The target is a bacterial D,D-heptose 1,7-bisphosphate phosphatase.

Target sequence: MTRAVFLDRDGVLNRAIIHNGKPHPPANLDEFEIPADVPGALMTLRDAGFLLIGATNQPDVARGTQTRAMVEAINAAICAALPLDEIRVCYHDDADNCECRKPKPGLILQAARTHAIDLAASFMIGDRWKDVEAGRRAGCATILIQANHTEPIPSEPDYRAQSLAQAANWIITRTRG

Starting minibinder sequence: DKLKKRFERKFREIKRIIEKMKESKDPEVKEFLSKYFLKEYKKLEKIAEEMKDKEFAERMLKELAKGFAKYLKEANQ

In silico complex, binder last:
Amino acid sequence: MTRAVFLDRDGVLNRAIIHNGKPHPPANLDEFEIPADVPGALMTLRDAGFLLIGATNQPDVARGTQTRAMVEAINAAICAALPLDEIRVCYHDDADNCECRKPKPGLILQAARTHAIDLAASFMIGDRWKDVEAGRRAGCATILIQANHTEPIPSEPDYRAQSLAQAANWIITRTRG
Amino acid sequence: DKLKKRFERKFREIKRIIEKMKESKDPEVKEFLSKYFLKEYKKLEKIAEEMKDKEFAERMLKELAKGFAKYLKEANQ
């Protein structure tokens, strides 16, 4: 059985845009940036044998405020820059009542079926409460990255990290020996 | 050499952008990735300015520029 690290996209893999105190995805190339410490952190996890899978909600597509093409373009740029195995996307909004929109675990569970992932030995990293809850529901260990925004978190993550590099280091230390 | 390793990693990332452009059928995705290529290429040029082996850096930059130019010619056919 394979182990994985699931990662939110915006605020974890690429910089989130803070608008009215809330995080948003980049709307275009001018807003798109991969933080300098992200590639190294992911290589550390890759070298330790983890699959690296993005898991992102992109409800602006359902809302008509972002195009699917732009989401896919940003995902392609991320996959070119970072050693990810894939990025899984939920394009739905709450009204769609889907199974994939975080905090539901559907993106994680679908990936686990596809890749024969041992979720109990796997991790979910995010910067939002929905990420922590999706990981918890899927049976992953959960890591919350410190963010420039604040929101209530219904359940405590297994670890709070100040950066993706710190999260990666915690994962490596926890899984050794 | 840390700087050469950074250069080589960025080079591979930029080379993969060309592959992502070839994979997509969507003109908007292709346009985004073309602009992203140019943005990242400029970052690689800055790393190259700091490198000891100037000839190596210049050859690699020319390889990427050639690959991009070839992509653009084929995309217009």

Nothing here is measured in a laboratory: every structure and every effect on binding is a computational prediction.

What happens when the binder takes the mutation K20->V? By the model, it becomes far less likely to bind. In the binder's first helix, K20 lies against target C79. Valine touches target A80 instead, and binder V29 loses its contact with target A69. A short, branched side chain may be a poor substitute for lysine's long, flexible stem.

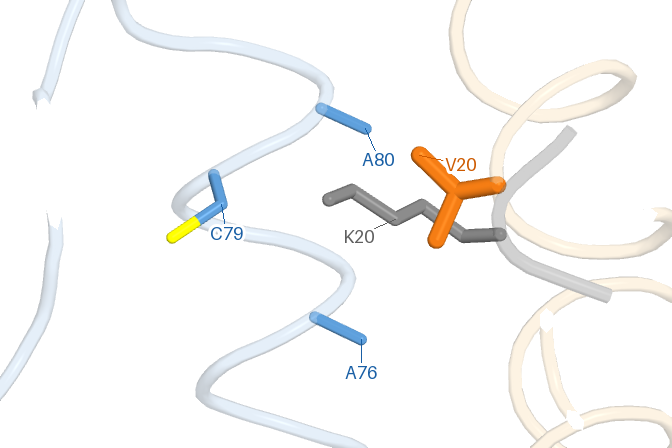
K20->V near target A76, C79 and A80, with the old side chain in gray, the new one in orange and target residues in blue. Each close-up shows one of several predicted models, with close polar atoms joined by dashes; only those that persist from model to model count as bonds in the text.

How about V29->I/K35->L, both in the binder's second helix? The predicted likelihood of binding hardly moves. Isoleucine keeps valine's contact with target A73 but trades A69 for E72, while position 35 only grazes target L29 either way. Binder K20 also reaches target A80, and binder K39 gains a hydrogen bond to the backbone of target L29. These additions bring no net benefit, so the starting design remains the running best.

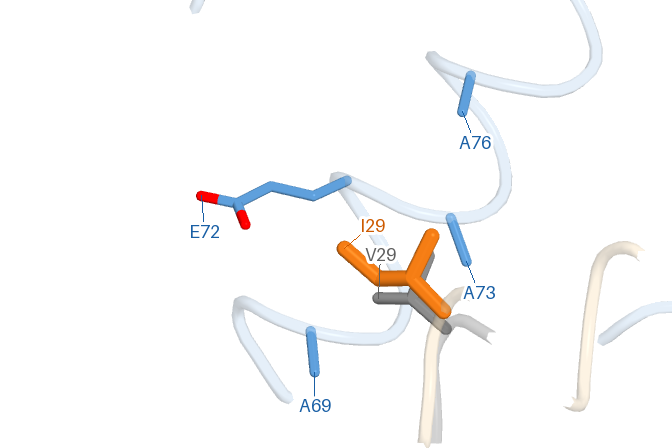
V29->I beside target A69, E72, A73 and A76.

What does F32->E/Y36->I do to the binder? The model finds this mutant much less likely to bind and cannot place it reliably. In the running best, both aromatic rings project from the second helix onto a hydrophobic patch: F32 meets target L29, M70, A73 and I74, and Y36 meets target L29, F32 and A77. Putting a charge there and removing the neighbouring ring could each be costly, and this pair cannot separate them.

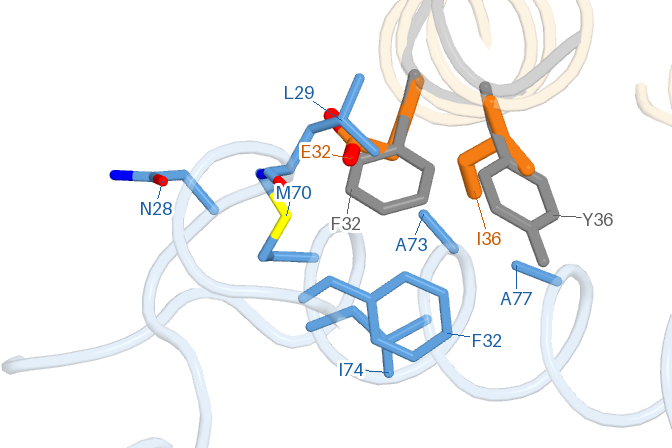
F32->E/Y36->I laid onto the earlier pose, near target L29, F32, M70, A73, I74 and A77.

Does R16->K, in the binder's first helix, make a difference? By the model, binding is about as likely as before. Arginine rests against target A80 and hydrogen-bonds to its backbone, whereas lysine keeps only the packing. That hydrogen bond therefore seems dispensable, and the running best stands.

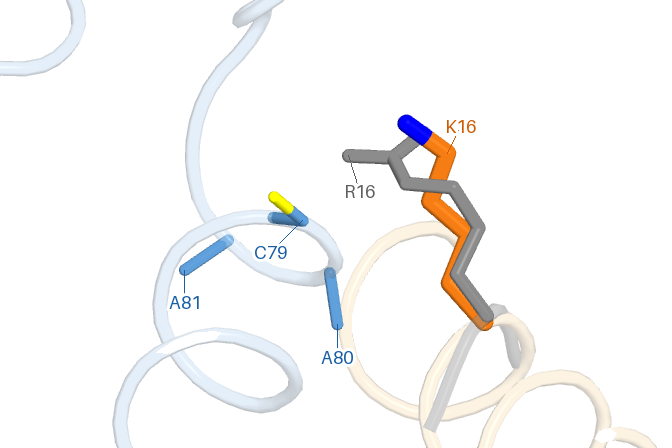
R16->K next to target C79, A80 and A81.

How does the binder fare with Y36->W? Its modelled chance of binding drops sharply. Tryptophan touches the same target residues as tyrosine, L29, F32 and A77, but binder K39 loses its hydrogen bond to the backbone of target F32. The larger ring may sit less comfortably and disturb its surroundings. Touching the same partners does not guarantee an equally good fit.

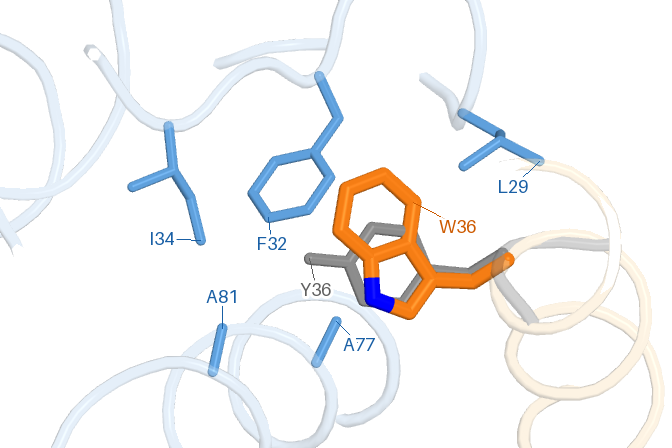
Y36->W among target L29, F32, I34, A77 and A81.

What follows from reversing a charge in the binder's first helix with E13->K? This mutant is more likely to bind, by the model, and becomes the running best. Both side chains lie against target A81. Elsewhere, binder V29 shifts from target A69 to E72, and binder K39 loses its hydrogen bond to the backbone of target F32. The contacts do not explain the gain, though a positive charge may suit the wider surroundings. They do suggest that losing the K39 bond is not enough to explain the tryptophan result.

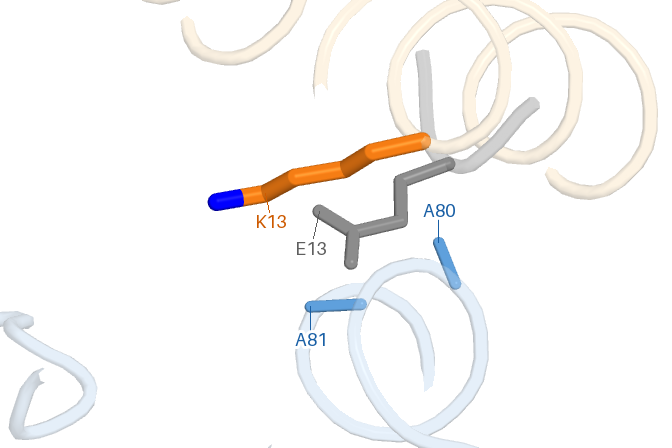
E13->K beside target A80 and A81.

With K13 carried forward, what comes of R16->W/F32->Y? Binding becomes far less likely in the model, which finds no dependable arrangement for the complex. Tryptophan replaces the arginine bonded to the backbone of target A80, and tyrosine brings a hydroxyl to the nonpolar patch around target M70 and I74. Either the bulk or the poorly accommodated polar group could be responsible.

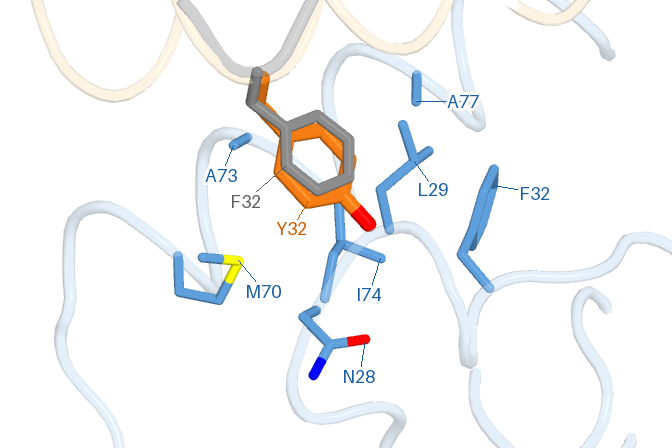
F32->Y laid onto the earlier pose, near target L29, M70, A73 and I74.

And if the binder receives only R16->N? The model rates it about as likely to bind as the running best, which stays in place. Asparagine preserves both the packing against target A80 and the hydrogen bond to its backbone, while binder E28 gains a hydrogen bond to target T67. Position 16 apparently needs neither arginine's length nor its charge.

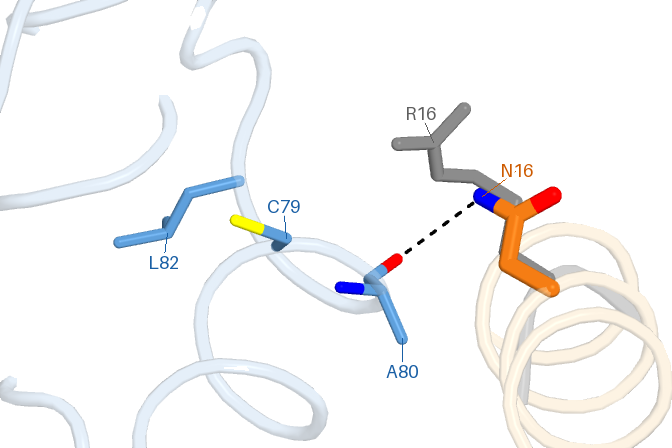
R16->N near target C79, A80 and L82.

Where does K20->R/D26->A leave the binder? Less likely to bind, by the model. Arginine keeps lysine's contact with target C79 and adds A80. In the loop between the binder's helices, D26 only brushes target A69, and alanine makes no lasting contact. Arginine's broader tip may fit less well, or aspartate may help shape the loop, but neither mutation is tested alone.

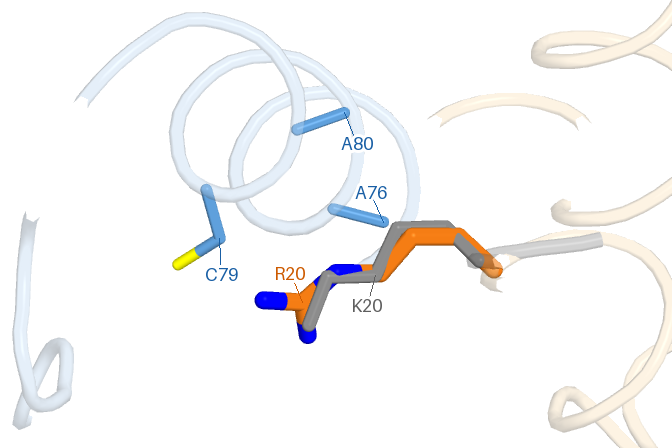
K20->R beside target A76, C79 and A80.

What is the effect of shrinking two binder side chains with R16->G/F32->L? The model judges the mutant more likely to bind, making it the running best. Glycine gives up the hydrogen bond and scarcely reaches target A80. Leucine retains target M70 and A73, loses L29 and I74, and picks up A69. Binder I17 now meets target A77, binder K20 meets A76, and binder V29 returns from E72 to A69, while binder L33 leaves A77. Smaller side chains may let the helices settle differently against this alanine-rich surface, although the credit belongs to the pair.

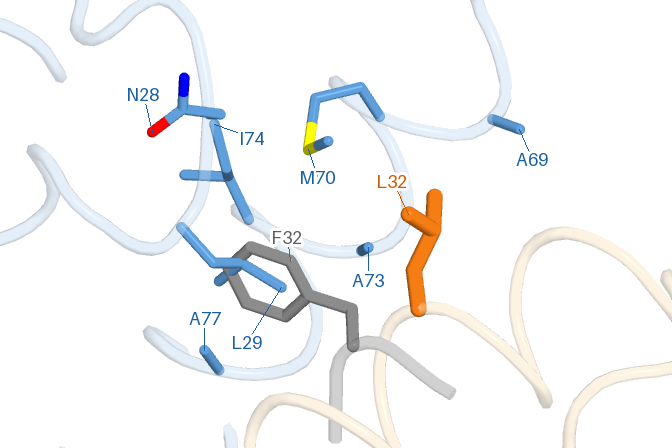
F32->L among target L29, A69, M70, A73 and I74.

On a binder now carrying K13, G16 and L32, how does K20->I/K39->R turn out? It is far less likely to bind, according to the model. Isoleucine keeps target A76 but exchanges C79 for A80. In the second helix, arginine preserves K39's salt bridge with target D30 and adds a hydrogen bond to the backbone of target L29. Meanwhile, binder V29 loses target A73 and binder Y36 loses target F32. The resemblance to K20->V points toward the branched residue at position 20, without clearing arginine.

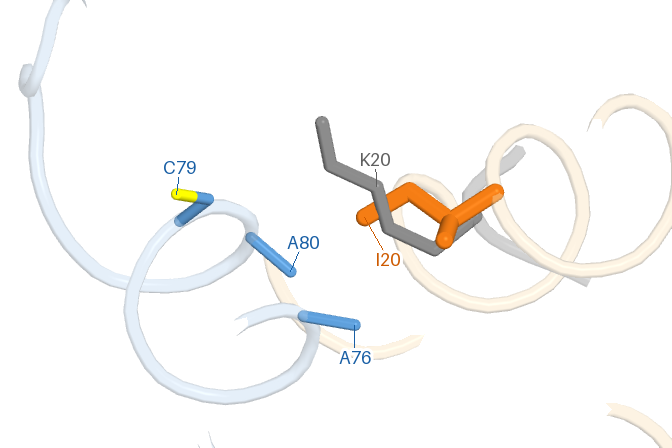
K20->I next to target A76, C79 and A80.

What does Y36->I do by itself? The predicted chance of binding falls steeply, and the binder's placement becomes uncertain. Tyrosine spans target L29, F32 and A77, which a shorter, branched side chain probably cannot cover in the same way. With the mutation isolated, we can infer that hydrophobicity alone is not enough here.

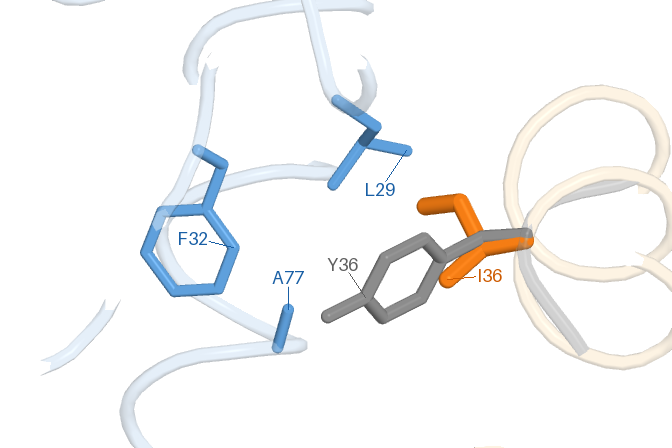
Y36->I laid onto the earlier pose, near target L29, F32 and A77.

How does the binder's second helix respond to E28->F/L32->D? By the model, the mutant is much less likely to bind, and no trustworthy pose emerges. In the running best, E28 lies against target A69, and L32 covers target A69, M70 and A73. Aspartate would be expensive to strip of water on that nonpolar surface, echoing the earlier glutamate at position 32. The new ring at position 28 may also contribute.

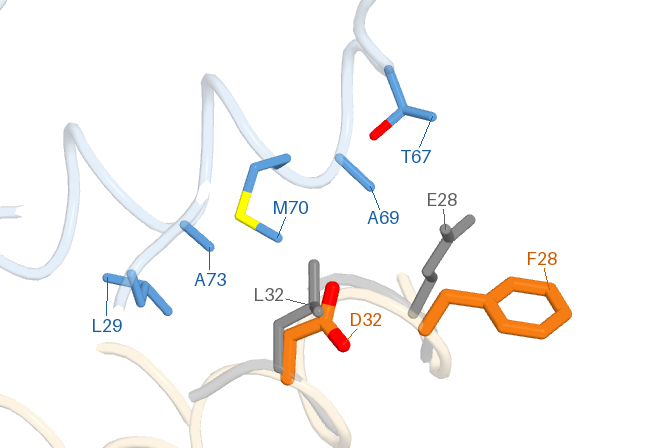
E28->F/L32->D laid onto the earlier pose, near target L29, T67, A69, M70 and A73.

What should we expect from K13->M/Y36->R? The model makes binding far less likely and cannot settle on a pose. Methionine removes the binder's charge beside target A81, while arginine introduces one where tyrosine meets target L29, F32 and A77. Given the other results at position 36, arginine is the stronger suspect, and methionine's own effect remains unknown.

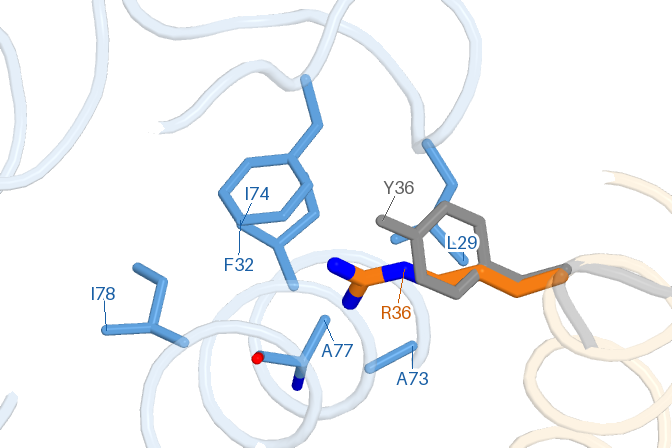
Y36->R laid onto the earlier pose, near target L29, F32, I74 and A77.

Now what about I17->V/L32->F? This binder is much less likely to bind in the model, and its position on the target is unresolved. Valine shortens a first-helix side chain that rests on target A77 and A80, while phenylalanine replaces the leucine on target A69, M70 and A73. Earlier designs accommodate phenylalanine here, so the ring is not inherently unsuitable. The trouble may lie in trimming I17, or in combining the ring with G16 and V17.

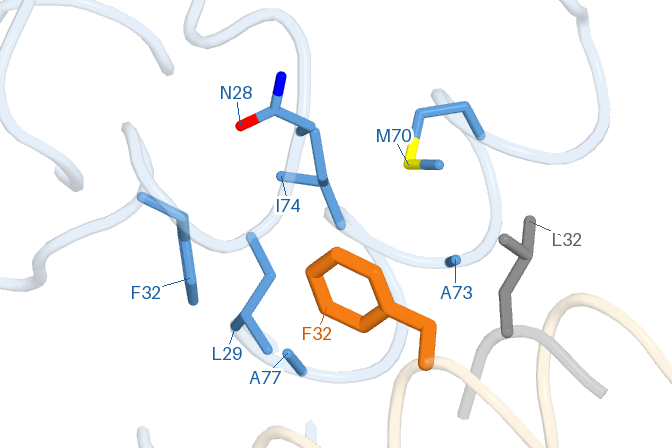
L32->F among target L29, M70, A73, I74 and A77.

How do I17->L/Y36->I behave together? The modelled likelihood of binding is again far lower, with no reliable placement. Leucine reshapes the binder side chain facing target A77 and A80, and isoleucine removes the ring facing target L29, F32 and A77. Since Y36->I alone gives a similar result, we learn only that leucine does not rescue it.

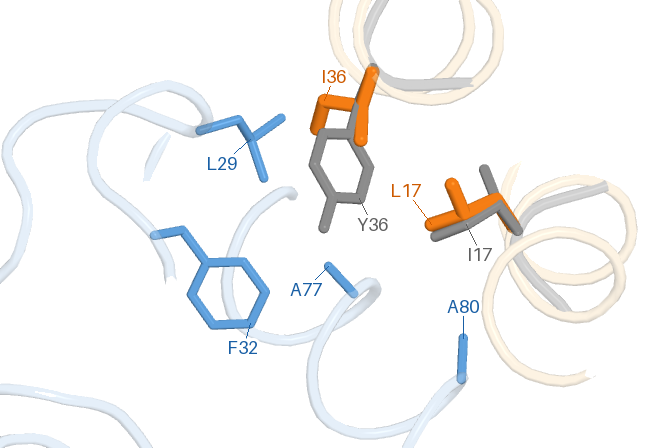
I17->L/Y36->I laid onto the earlier pose, near target L29, F32, A77 and A80.

What does R9->F/G16->N bring to the binder's first helix? By the model, the mutant is more likely to bind, and it takes over as the running best. R9 only skims target A36 and P39, whereas phenylalanine settles against P39. Asparagine restores the packing and backbone hydrogen bond at target A80, which binder K13 now touches too. Aromatic rings often pair well with proline, so F9 plausibly extends the interface. Still, N16 is never compared with glycine alone, and either mutation could supply the gain.

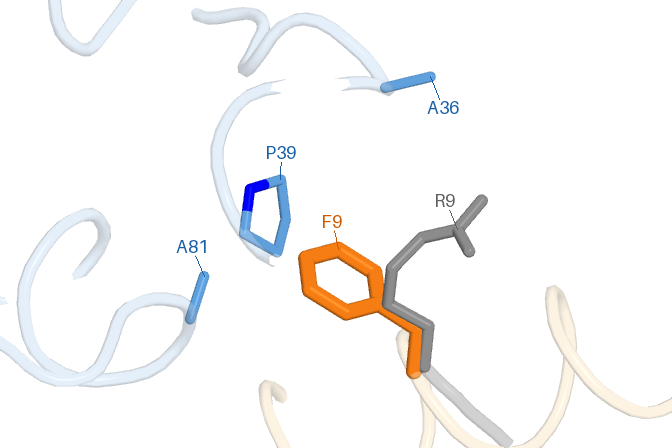
R9->F near target A36, P39 and A81.

With F9 and N16 retained, what results from R12->Y/Y36->M? The model considers this mutant far less likely to bind. Binder position 12, in the first helix, hardly reaches target A80 with either side chain. Methionine still touches target L29, F32 and A77, but binder I17 loses A77. A flexible chain may support this region less well than tyrosine's flat ring, though an effect of Y12 cannot be excluded.

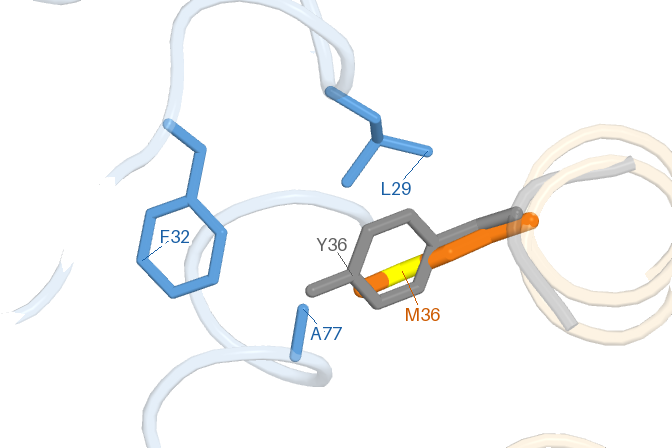
Y36->M beside target L29, F32 and A77.

The best design overall carries R9->F/E13->K/R16->N/F32->L. By the model, it is far more likely to bind than the starting design, and its interface is predicted with confidence.

Final sequence: DKLKKRFEFKFRKIKNIIEKMKESKDPEVKELLSKYFLKEYKKLEKIAEEMKDKEFAERMLKELAKGFAKYLKEANQ

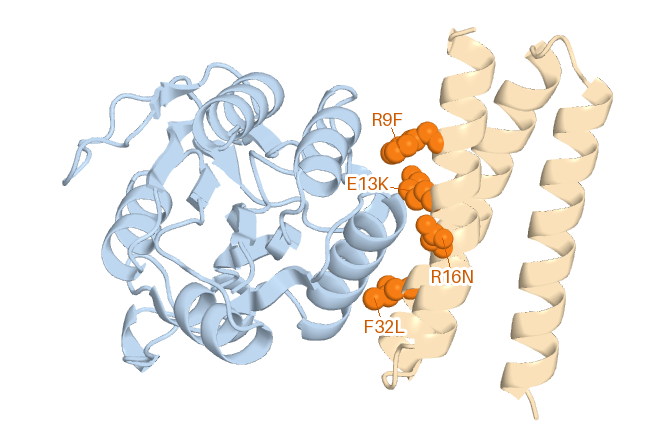
The whole final complex, with the target in pale blue, the binder in pale orange and side chains that differ from the start as orange spheres.

What, then, does this target want from a binder? The predictions favor two helices that fit nonpolar side chains against its alanine-rich helix and the adjoining hydrophobic patch. The clearest preference is for tyrosine at binder position 36, across target L29, F32 and A77. Tryptophan and isoleucine each fare much worse alone, as do the pairs containing arginine or methionine. Binder position 32 suits a hydrophobic residue over target M70 and A73, with leucine in the best design, while every mutant placing an acid or tyrosine there fares badly. Binder I17, V29 and L33 fill out the packing along the target's alanines.

Around that core, the predictions favor lysine at binder position 20, reaching target C79, and lysine over glutamate at position 13, beside target A81. Position 16 accepts arginine, lysine or asparagine near target A80, and its hydrogen bond appears optional. Binder F9 on target P39 is favored in combination with N16, and binder K39 supplies a salt bridge to target D30. Binder D26 sits near the like-charged target E72, but the only mutant removing it also changes K20 and is less likely to bind in the model. Above all, the predictions argue against replacing Y36, putting charge on the hydrophobic patch, or using short, branched side chains at position 20.